# Reading the interface of a minibinder for cotton cysteine dioxygenase

The target is a cysteine dioxygenase from cotton (Gossypium), possibly just one domain of the protein. Its modelled binding site is a set of largely hydrophobic strands bordered by loops.

Target sequence: MQMCIFCFPTSSVIPLHDHPEMTVFGKVLYGSLHVKSYDWIEPTCIRESTEPGCPQVRLARLVMDKVFTAPCRTSVLYPKSGGNLHCFTAVSPCAVLDVLAPPYREDLGRKCTYYIDYPFSTSGNGAQISNGKEEDYAWLAETETPDDLYMQPGVYVGPTIQV

The starting design is a 70-residue minibinder with two strands and two helices: MKMKIKIKFVNGKIKMVEIEQELSDEFIQAMEEVSEQQPDVDDELVKKVDEFLDKLAEIFLGILRPLEKQ

Structure prediction before any mutation:
């Protein structure tokens, strides 16, 4: 189990990423955070691109697209529900406490993978969504870790904290 | 149980802060039980975890406010 606090300047982003086989507790400590989250559609639905160079995509369902402002309730995501994939965008200066149960372990197959979401669209080929709205779904493509995302460690010089 | 907490500044101007935090065995157990009970988790158990995290939030607000001014 690992705890992290992410401190965001306004408009900063942690891009869409997953939490494989993980339960994560999230708590906004101060300010306002926009959260967009998805869960994978099961059974796995993968679409190959019809155009060369276009990425393979996997179907997901939108779980959440809202702003959280502290104080607010703790959110929980699970391996297959609760919005296991999410993107954080700071609406104001804000901070989020995350509890990762278990932590990422790349050597054990729990790697943080980043994604780009594409609108779920019908190309006019007669494809239909039987139980949902088009806006409730997205195609997610794996992407490389963003080059412009970095996090700097700080030094705490205050007293030991007990709860 | 002691637990290290890493504070990370996204696209940051300030270094990550690592803080040692003692967490009760009750708190750790409550979080583990939530993880095990998915998706049929007991709402009262989630509320208990939320109450523990509220206490932590108050402590961390006292720490984070000085850092915001930097």
């Amino acid at each position: 189990m690992q705890m992290c606090i992410f401190c965001f300047p306004t408009s900063s982003v942690i891009p869409l990423h997953d939490h494989p086989e993980m339960t994560v507790f999230g708590k906004v400590l101060y300010g306002s955070l926009h959260v967009k989250s998805y869960d994978w559609i099961e059974p796995t639905c993968i679409r190959e691109s019809t155009e060369p160079g276009c990425p393979q995509v996997r179907l997901a369902r939108l779980v959440m697209d809202k702003v959280f402002t502290a104080p607010c309730r703790t959110s929980v995501l699970y391996p297959k529900s609760g919005g296991n994939l999410h993107c954080f965008t700071a609406v104001s200066p804000c901070a989020v406490l995350d509890v990762l149960a278990p932590p990422y372990r790349e050597d054990l197959g729990r790697k943080c993978t980043y994604y780009i979401d594409y609108p779920f669209s019908t190309s006019g080929n007669g494809a239909q969504i039987s139980n949902g709205k088009e806006e409730d779904y997205a195609w997610l493509a794996e992407t490389e870790t963003p080059d412009d995302l970095y996090m700097q460690p700080g030094v705490y010089v205050g007293p030991t904290i007990q709860v | 149980m002691k637990m290290k907490i890493k504070i990370k500044f996204v696209n940051g101007k300030i270094k990550m802060v690592e803080i040692e935090q003692e967490l009760s065995d009750e708190f750790i157990q409550a979080m583990e039980e939530v993880s095990e009970q998915q998706p049929d988790v007991d709402d009262e158990l989630v509320k208990k975890v939320d109450e523990f995290l509220d206490k932590l939030a108050e402590i961390f607000l006292g720490i984070l406010r000085p850092l915001e001014k930097q």

Every structure and every effect on binding described here is computed rather than measured.

At the start, binder Met31, Val34 and Val49 gather around target Phe25, while binder Asp50 and Asp54 form salt bridges with target Lys27. The far end of the second helix lies against target Ile5 and Tyr30. Binder Phe9 touches target Cys7, and binder Met16 shares a backbone hydrogen bond with target Gln152.

Each variant is made from the best design so far, called the reference, and compared with it. Changes always refer to binder residues.

## The binder's strands and their connecting loop

My read on Lys15Tyr is probably no real difference in predicted affinity. The lysine, in the loop between the strands, only grazes target Gln152. The tyrosine rests against target Cys7 and makes a backbone hydrogen bond with it, but binder Phe9 loses its hold on that cysteine. One contact may simply replace another.

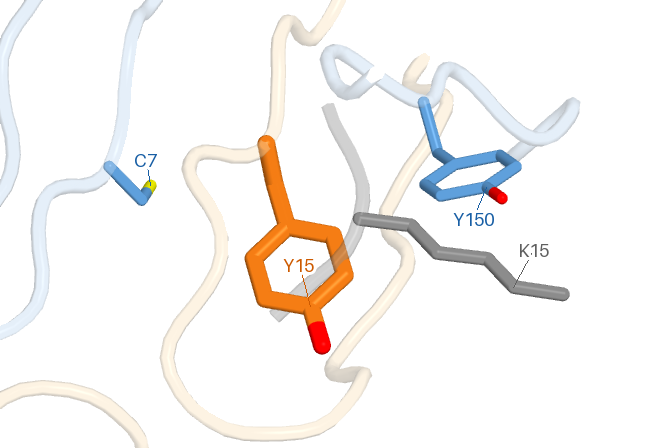
Lys15Tyr, with the old binder laid onto the new pose, showing the old side chain in gray, the new one in orange, and target Cys7 and Tyr150 in blue. In every panel, a dashed line is a polar contact in that particular model; the text counts only contacts that most of the models share.

The Glu22Asp variant looks, in the model, like neither a better nor a worse binder than the reference. Neither acid at this second-strand position keeps in touch with the target. Elsewhere, the contacts of binder Phe9 and Met16 disappear, which suggests that they contribute little in this pose.

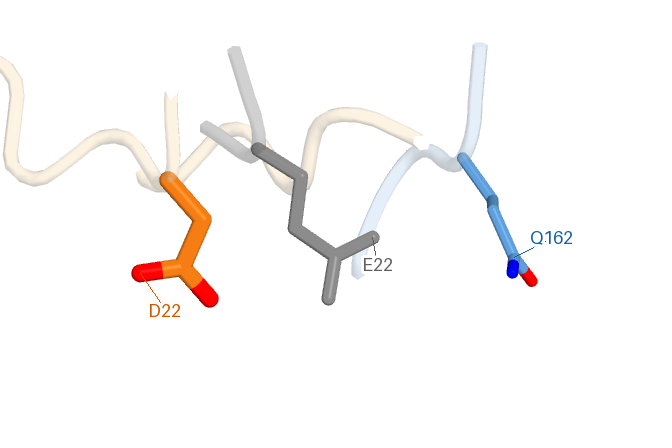
Glu22Asp, shown with target Gln162.

With Ile7Val in place, the target is predicted to be engaged about as well as by the reference. The isoleucine on the first strand brushes target Ile5 and Cys7, whereas the shorter valine has no lasting contact. Binder Phe60 picks up target Ile161. There seems to be little packing to lose at position 7.

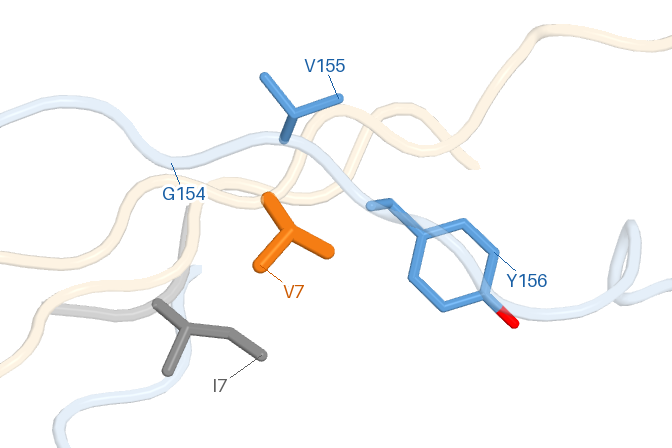
Ile7Val, with the old binder laid onto the new pose, and target Gly154, Val155 and Tyr156.

Ile19Val leaves the design an equally good binder in the prediction. The isoleucine on the second strand has no stable partner on the target, while the valine sits against target Met3 and Ile5 and bonds to the backbone of that methionine. The contacts do not explain why this brings no gain.

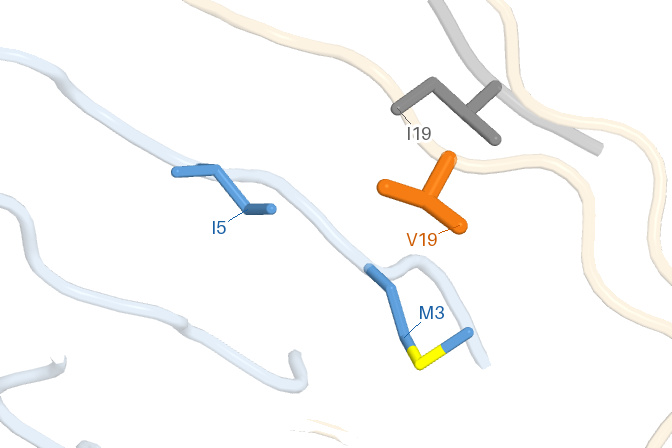
Ile19Val, with the old binder laid onto the new pose, and target Met3 and Ile5.

Benchmarked against the reference, the variant combining Lys15Thr, Val17Ser and Gln21Asn ranks about equally for predicted binding. Thr15 skims target Pro153 and Gly154 in place of Gln152. Ser17 settles against target Gly154, which the valine hardly reaches, and Asn21 finds target Ile161 where the glutamine has no regular partner. Binder Glu22 and Ser24 also gain backbone hydrogen bonds to the target's C-terminal tail. If that tail is flexible, the cost of holding it still could cancel the benefit.

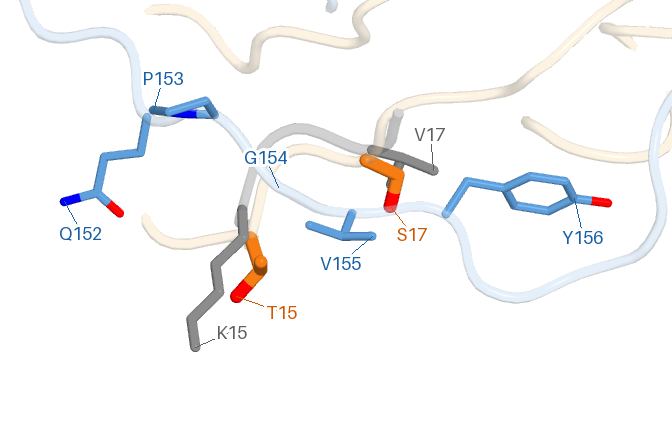
Val17Ser and Lys15Thr, shown with the target stretch from Gln152 to Tyr156.

## The rim of the interface

The model says Glu68Ala leaves the strength of the interface about the same. The glutamate, near the end of the second helix, leans on target Tyr30, and alanine gives up that contact. The side chain therefore appears dispensable here.

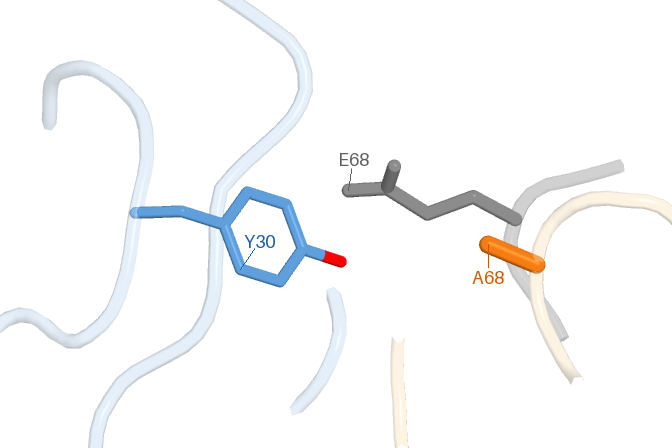
Glu68Ala, shown with target Tyr30.

For Met16Trp, I read the prediction as probably no real change in affinity. The tryptophan keeps the loop's backbone hydrogen bond to target Gln152, adds another to Gly154, and lies against target Gln152 and Pro153. Binder Val10 and Phe60 gain contacts too. A large aromatic ring evidently fits, but covering more of this target loop brings no clear benefit.

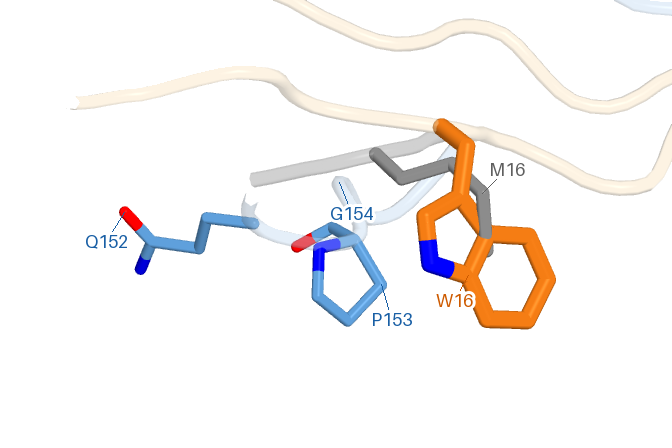
Met16Trp, shown with target Gln152, Pro153 and Gly154.

The Glu32His variant looks level with the reference in computed binding. On the first helix, histidine rests on target Met1, which the glutamate scarcely meets. Binder Ile7 and Lys8 gain contacts along target Gln152 to Gly154, while binder Phe9 and Met16 lose theirs, so this may be an even trade.

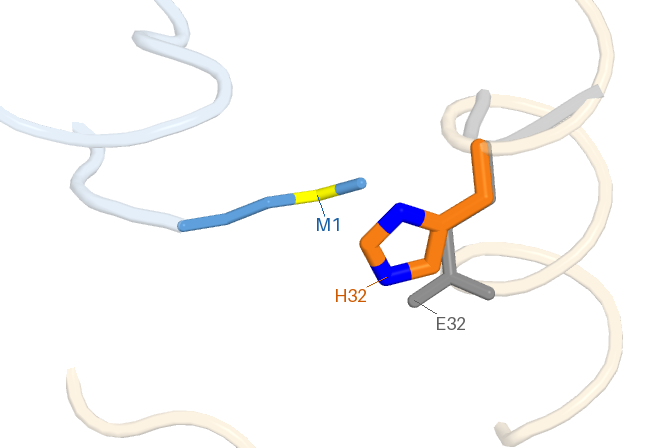
Glu32His, shown with target Met1.

With Glu68Tyr in place, the modelled target is held about as well as by the reference. Tyrosine lies against target Tyr30 just as glutamate does, and the contacts of binder Phe9 and Met16 again drop away. An acid, a methyl group and an aromatic ring all fare alike at position 68, suggesting a permissive position. The starting design is still the reference.

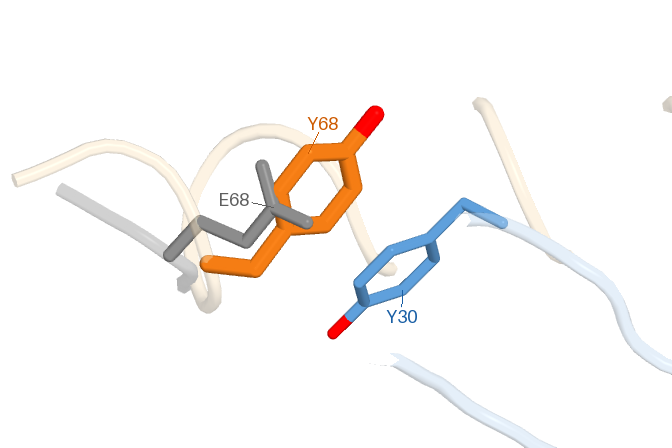
Glu68Tyr, shown with target Tyr30.

Val17Arg makes the design a stronger predicted binder, and this variant becomes the reference. The valine on the second strand lightly touches target Gly154, while the arginine has no persistent target contact. The pose shifts: binder Glu32 now meets target Met1, and binder Met16, Ile59 and Ile63 let go of target Gln152, Ile161 and Tyr156, respectively. A charged side chain that prefers water might favor a different seating, but no direct contact accounts for the gain.

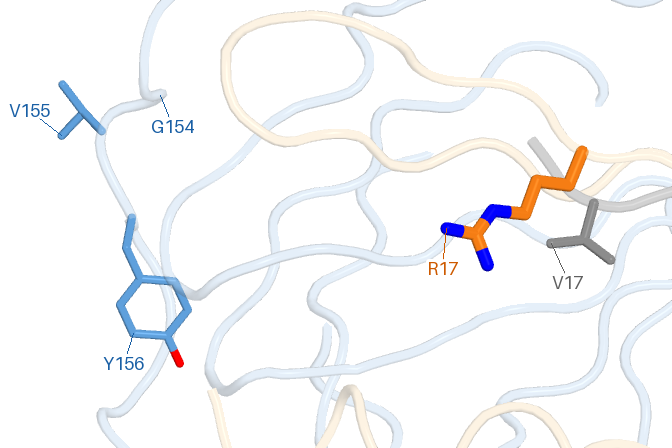
Val17Arg, shown with target Gly154, Val155 and Tyr156.

## Around the face of the target's strands

Set against the new reference, the Val34Tyr variant ranks lower for predicted binding and is not kept. The valine on the first helix nestles against target Phe25 and Tyr78. Tyrosine keeps both, reaches target Val76 and hydrogen bonds to target Tyr78. Binder Gln21, Gln38 and Ile59 gain contacts, while binder Glu32 leaves target Met1. A plausible inference is that the ring is too bulky for a spot that suits valine, and that added contacts do not repay the rearrangement.

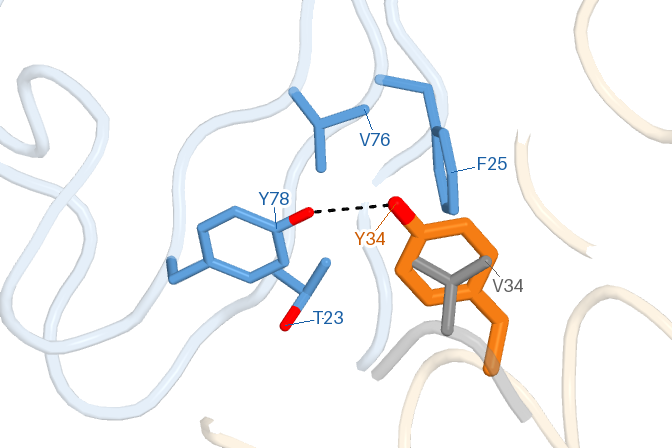
Val34Tyr, shown with target Thr23, Phe25, Val76 and Tyr78.

According to the model, Ile7Val, now made alongside Arg17, leaves the interface about as strong as before. Here both isoleucine and valine touch target Ile5, so the smaller residue seems able to do the same job. The pose shifts, bringing binder Lys13, Met16 and Ile19 against target Tyr150, Met151 and Tyr156, with no net advantage. Ile7 stays.

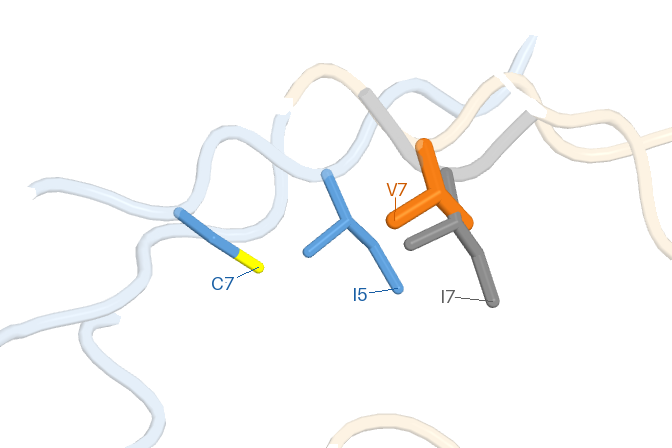
Ile7Val, shown with target Ile5 and Cys7.

My read on Leu67Thr is that expected affinity probably stays where it is. Neither residue, late in the second helix, holds a contact with the target, which may be why a polar replacement is tolerated. Binder Glu32 loses target Met1 here too, so that loss alone is unlikely to explain the Val34Tyr result.

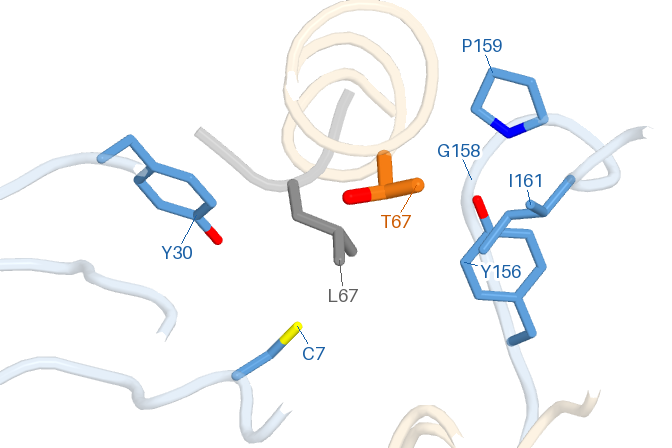
Leu67Thr, shown with target residues including Cys7, Tyr30, Tyr156 and Ile161.

## The connecting loop and the strand pairing

The Lys15Pro variant looks like a better binder than the reference in the prediction, and it is carried forward with Arg17. In the reference pose the lysine has no settled contact, whereas proline sits against target Met151. Proline offers a nonpolar ring and also restricts the backbone, so it may hold the loop in a useful shape. That would fit the lack of gain from tyrosine and threonine, although both were tried on the starting design, and threonine with other changes.

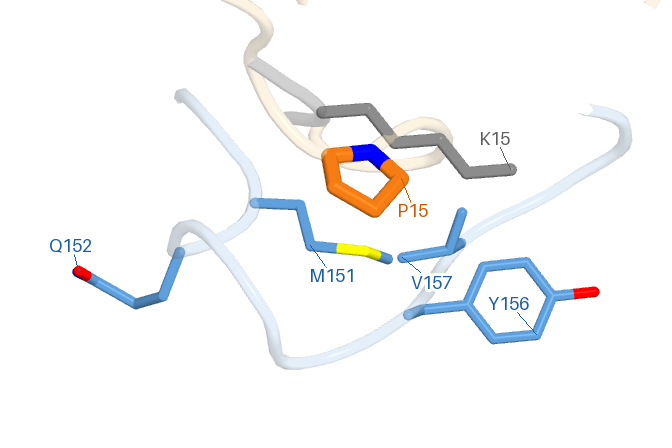
Lys15Pro, shown with target Met151, Gln152, Tyr156 and Val157.

With Met16Arg in place, the target is predicted to be engaged less well than by the reference. The methionine now rests on target Pro153, and arginine moves to target Gly154. Binder Lys8 and Arg17 gain contacts with target Met151 and Val157, without making up the difference. Since tryptophan also touches that proline and is tolerated in the starting design, this position may prefer a nonpolar side chain. Met16 stays.

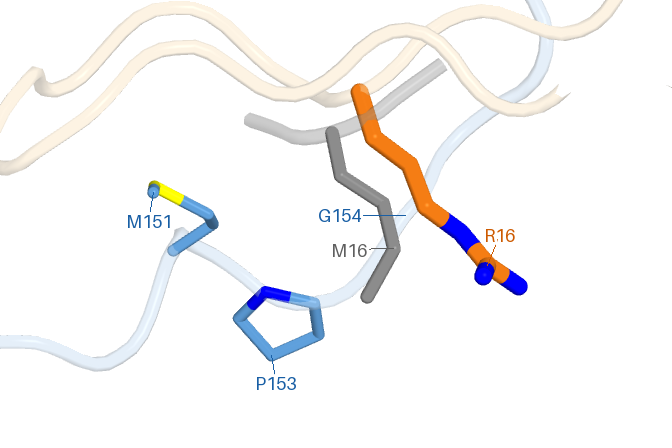
Met16Arg, shown with target Met151, Pro153 and Gly154.

Lys8Met leaves computed binding about equally good, so the reference is unchanged. Both residues make backbone hydrogen bonds with target Ile5 and Cys7, pairing the binder's first strand with a target strand. Both side chains touch target Phe6, and methionine exchanges target Tyr150 for Met151. The shared backbone pairing may matter more than either side chain.

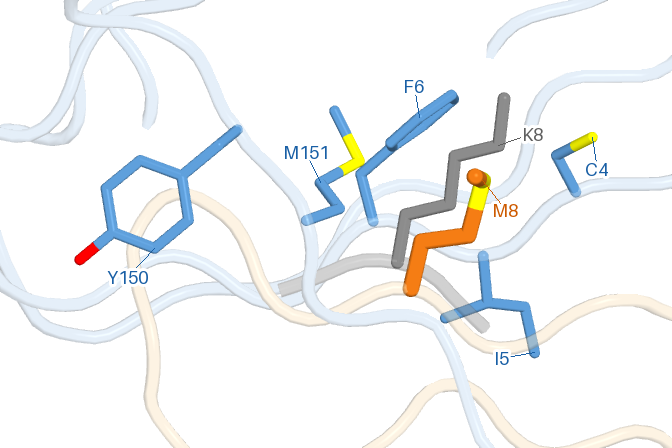
Lys8Met, shown with target Cys4, Ile5, Phe6, Tyr150 and Met151.

## The second helix and the first strand's surroundings

Compared with the reference, the variant carrying Lys8Gly, Phe60Leu and Leu61Ile ranks higher for predicted binding, and all three changes are kept. Gly8 preserves the backbone bonds to target Ile5 and Cys7 while giving up the lysine's packing against target Phe6 and Tyr150. On the second helix, Leu60 meets target Ile5, Leu29 and Leu97, as the phenylalanine does, and position 61 switches from target Tyr30 to Leu29.

Elsewhere, binder Leu64 gains target Cys7, binder Met3 and Phe27 leave target Met3, and binder Ser35 loses its hydrogen bond to target Thr23. The aliphatic side chains may seat the helix more comfortably on this hydrophobic patch, but no variant separates the three changes, so none can take the credit alone.

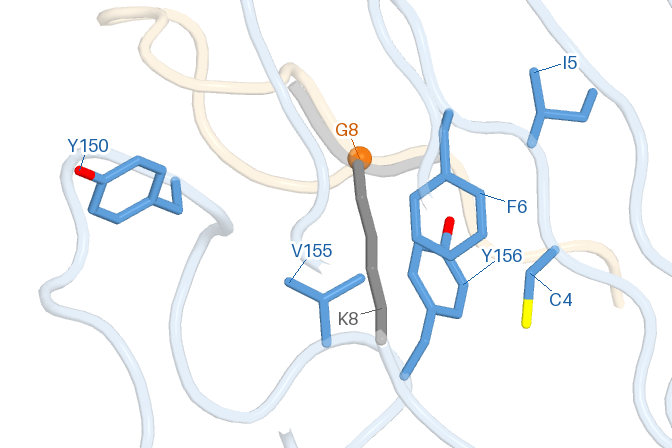
Lys8Gly, shown with target residues including Cys4, Ile5, Phe6 and Tyr150.

The model indicates that Asp54Thr neither strengthens nor weakens the interface appreciably. The aspartate's salt bridge to target Lys27 becomes a hydrogen bond from threonine. A neutral polar partner may suffice because binder Asp50 also pairs with that lysine. Asp54 stays.

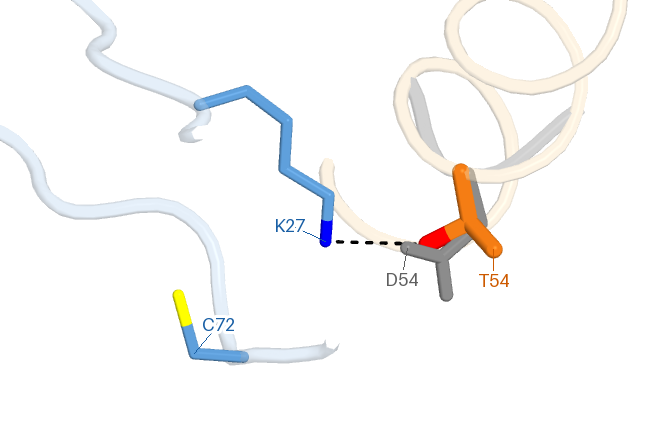
Asp54Thr, shown with target Lys27 and Cys72.

My read on Val10Ile is probably no real difference in modelled affinity, and the change is not kept. Just beyond the first strand, valine bonds to the backbone of target Cys7 and touches target Phe8 and Ile14. Isoleucine retains all this and also reaches target Phe6, Leu149 and Met151. Valine may already supply the packing that matters.

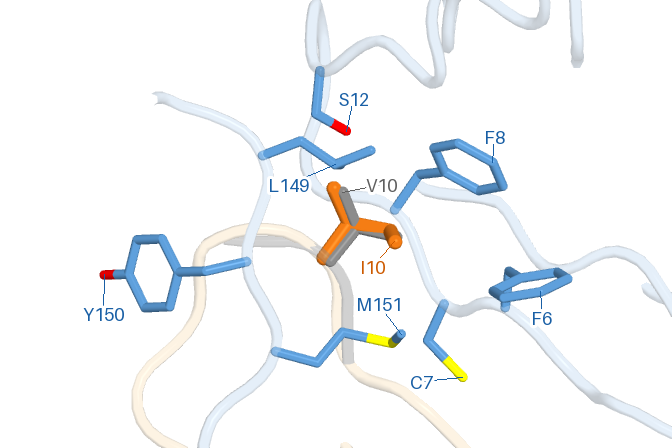
Val10Ile, shown with target residues including Phe6, Cys7, Phe8, Leu149 and Met151.

## The interface as a whole

The best design carries Lys8Gly, Lys15Pro, Val17Arg, Phe60Leu and Leu61Ile. It ranks far above the starting design for predicted binding, and its interface is modelled with confidence.

Its sequence is: MKMKIKIGFVNGKIPMREIEQELSDEFIQAMEEVSEQQPDVDDELVKKVDEFLDKLAEILIGILRPLEKQ

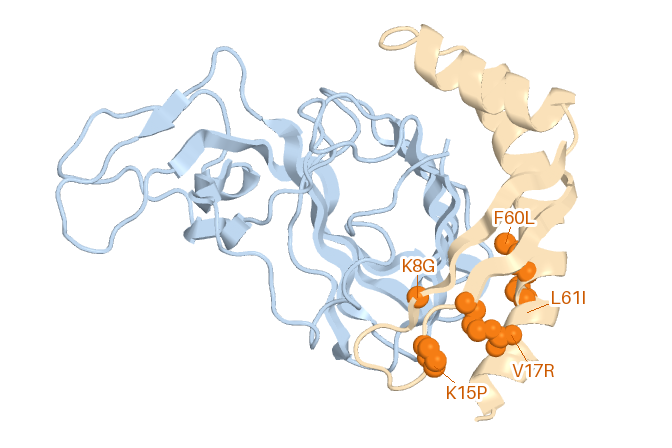
The whole final complex, with the target in pale blue, the binder in pale orange, and side chains that differ from the start as orange spheres.

The predictions favor a binder that pairs a strand with the target and covers the neighboring hydrophobic face with helices. Binder Lys6, Gly8 and Val10 supply backbone hydrogen bonds along target Met3, Ile5 and Cys7. Position 8 can do this without a side chain, while positions 7 and 10 accept either valine or isoleucine.

On the helices, the favored design places nonpolar Met31, Val34 and Val49 around target Phe25, and aliphatic Leu60, Ile61 and Leu64 across target Ile5, Cys7, Leu29 and Leu97. Binder Asp50 offers an acid to target Lys27 and Thr74, though it was never varied, and position 54 can be aspartate or threonine. In and beside the connecting loop, the predictions favor proline at 15, a nonpolar residue at 16 and arginine at 17, the last apparently acting indirectly.

They argue against a bulky tyrosine at binder position 34 and arginine at 16, and show little to gain from the changes tried at 22, 32, 67 and 68. They also caution against adding contacts for their own sake, especially along the target's C-terminal stretch, where extra interactions often leave predicted binding where it was.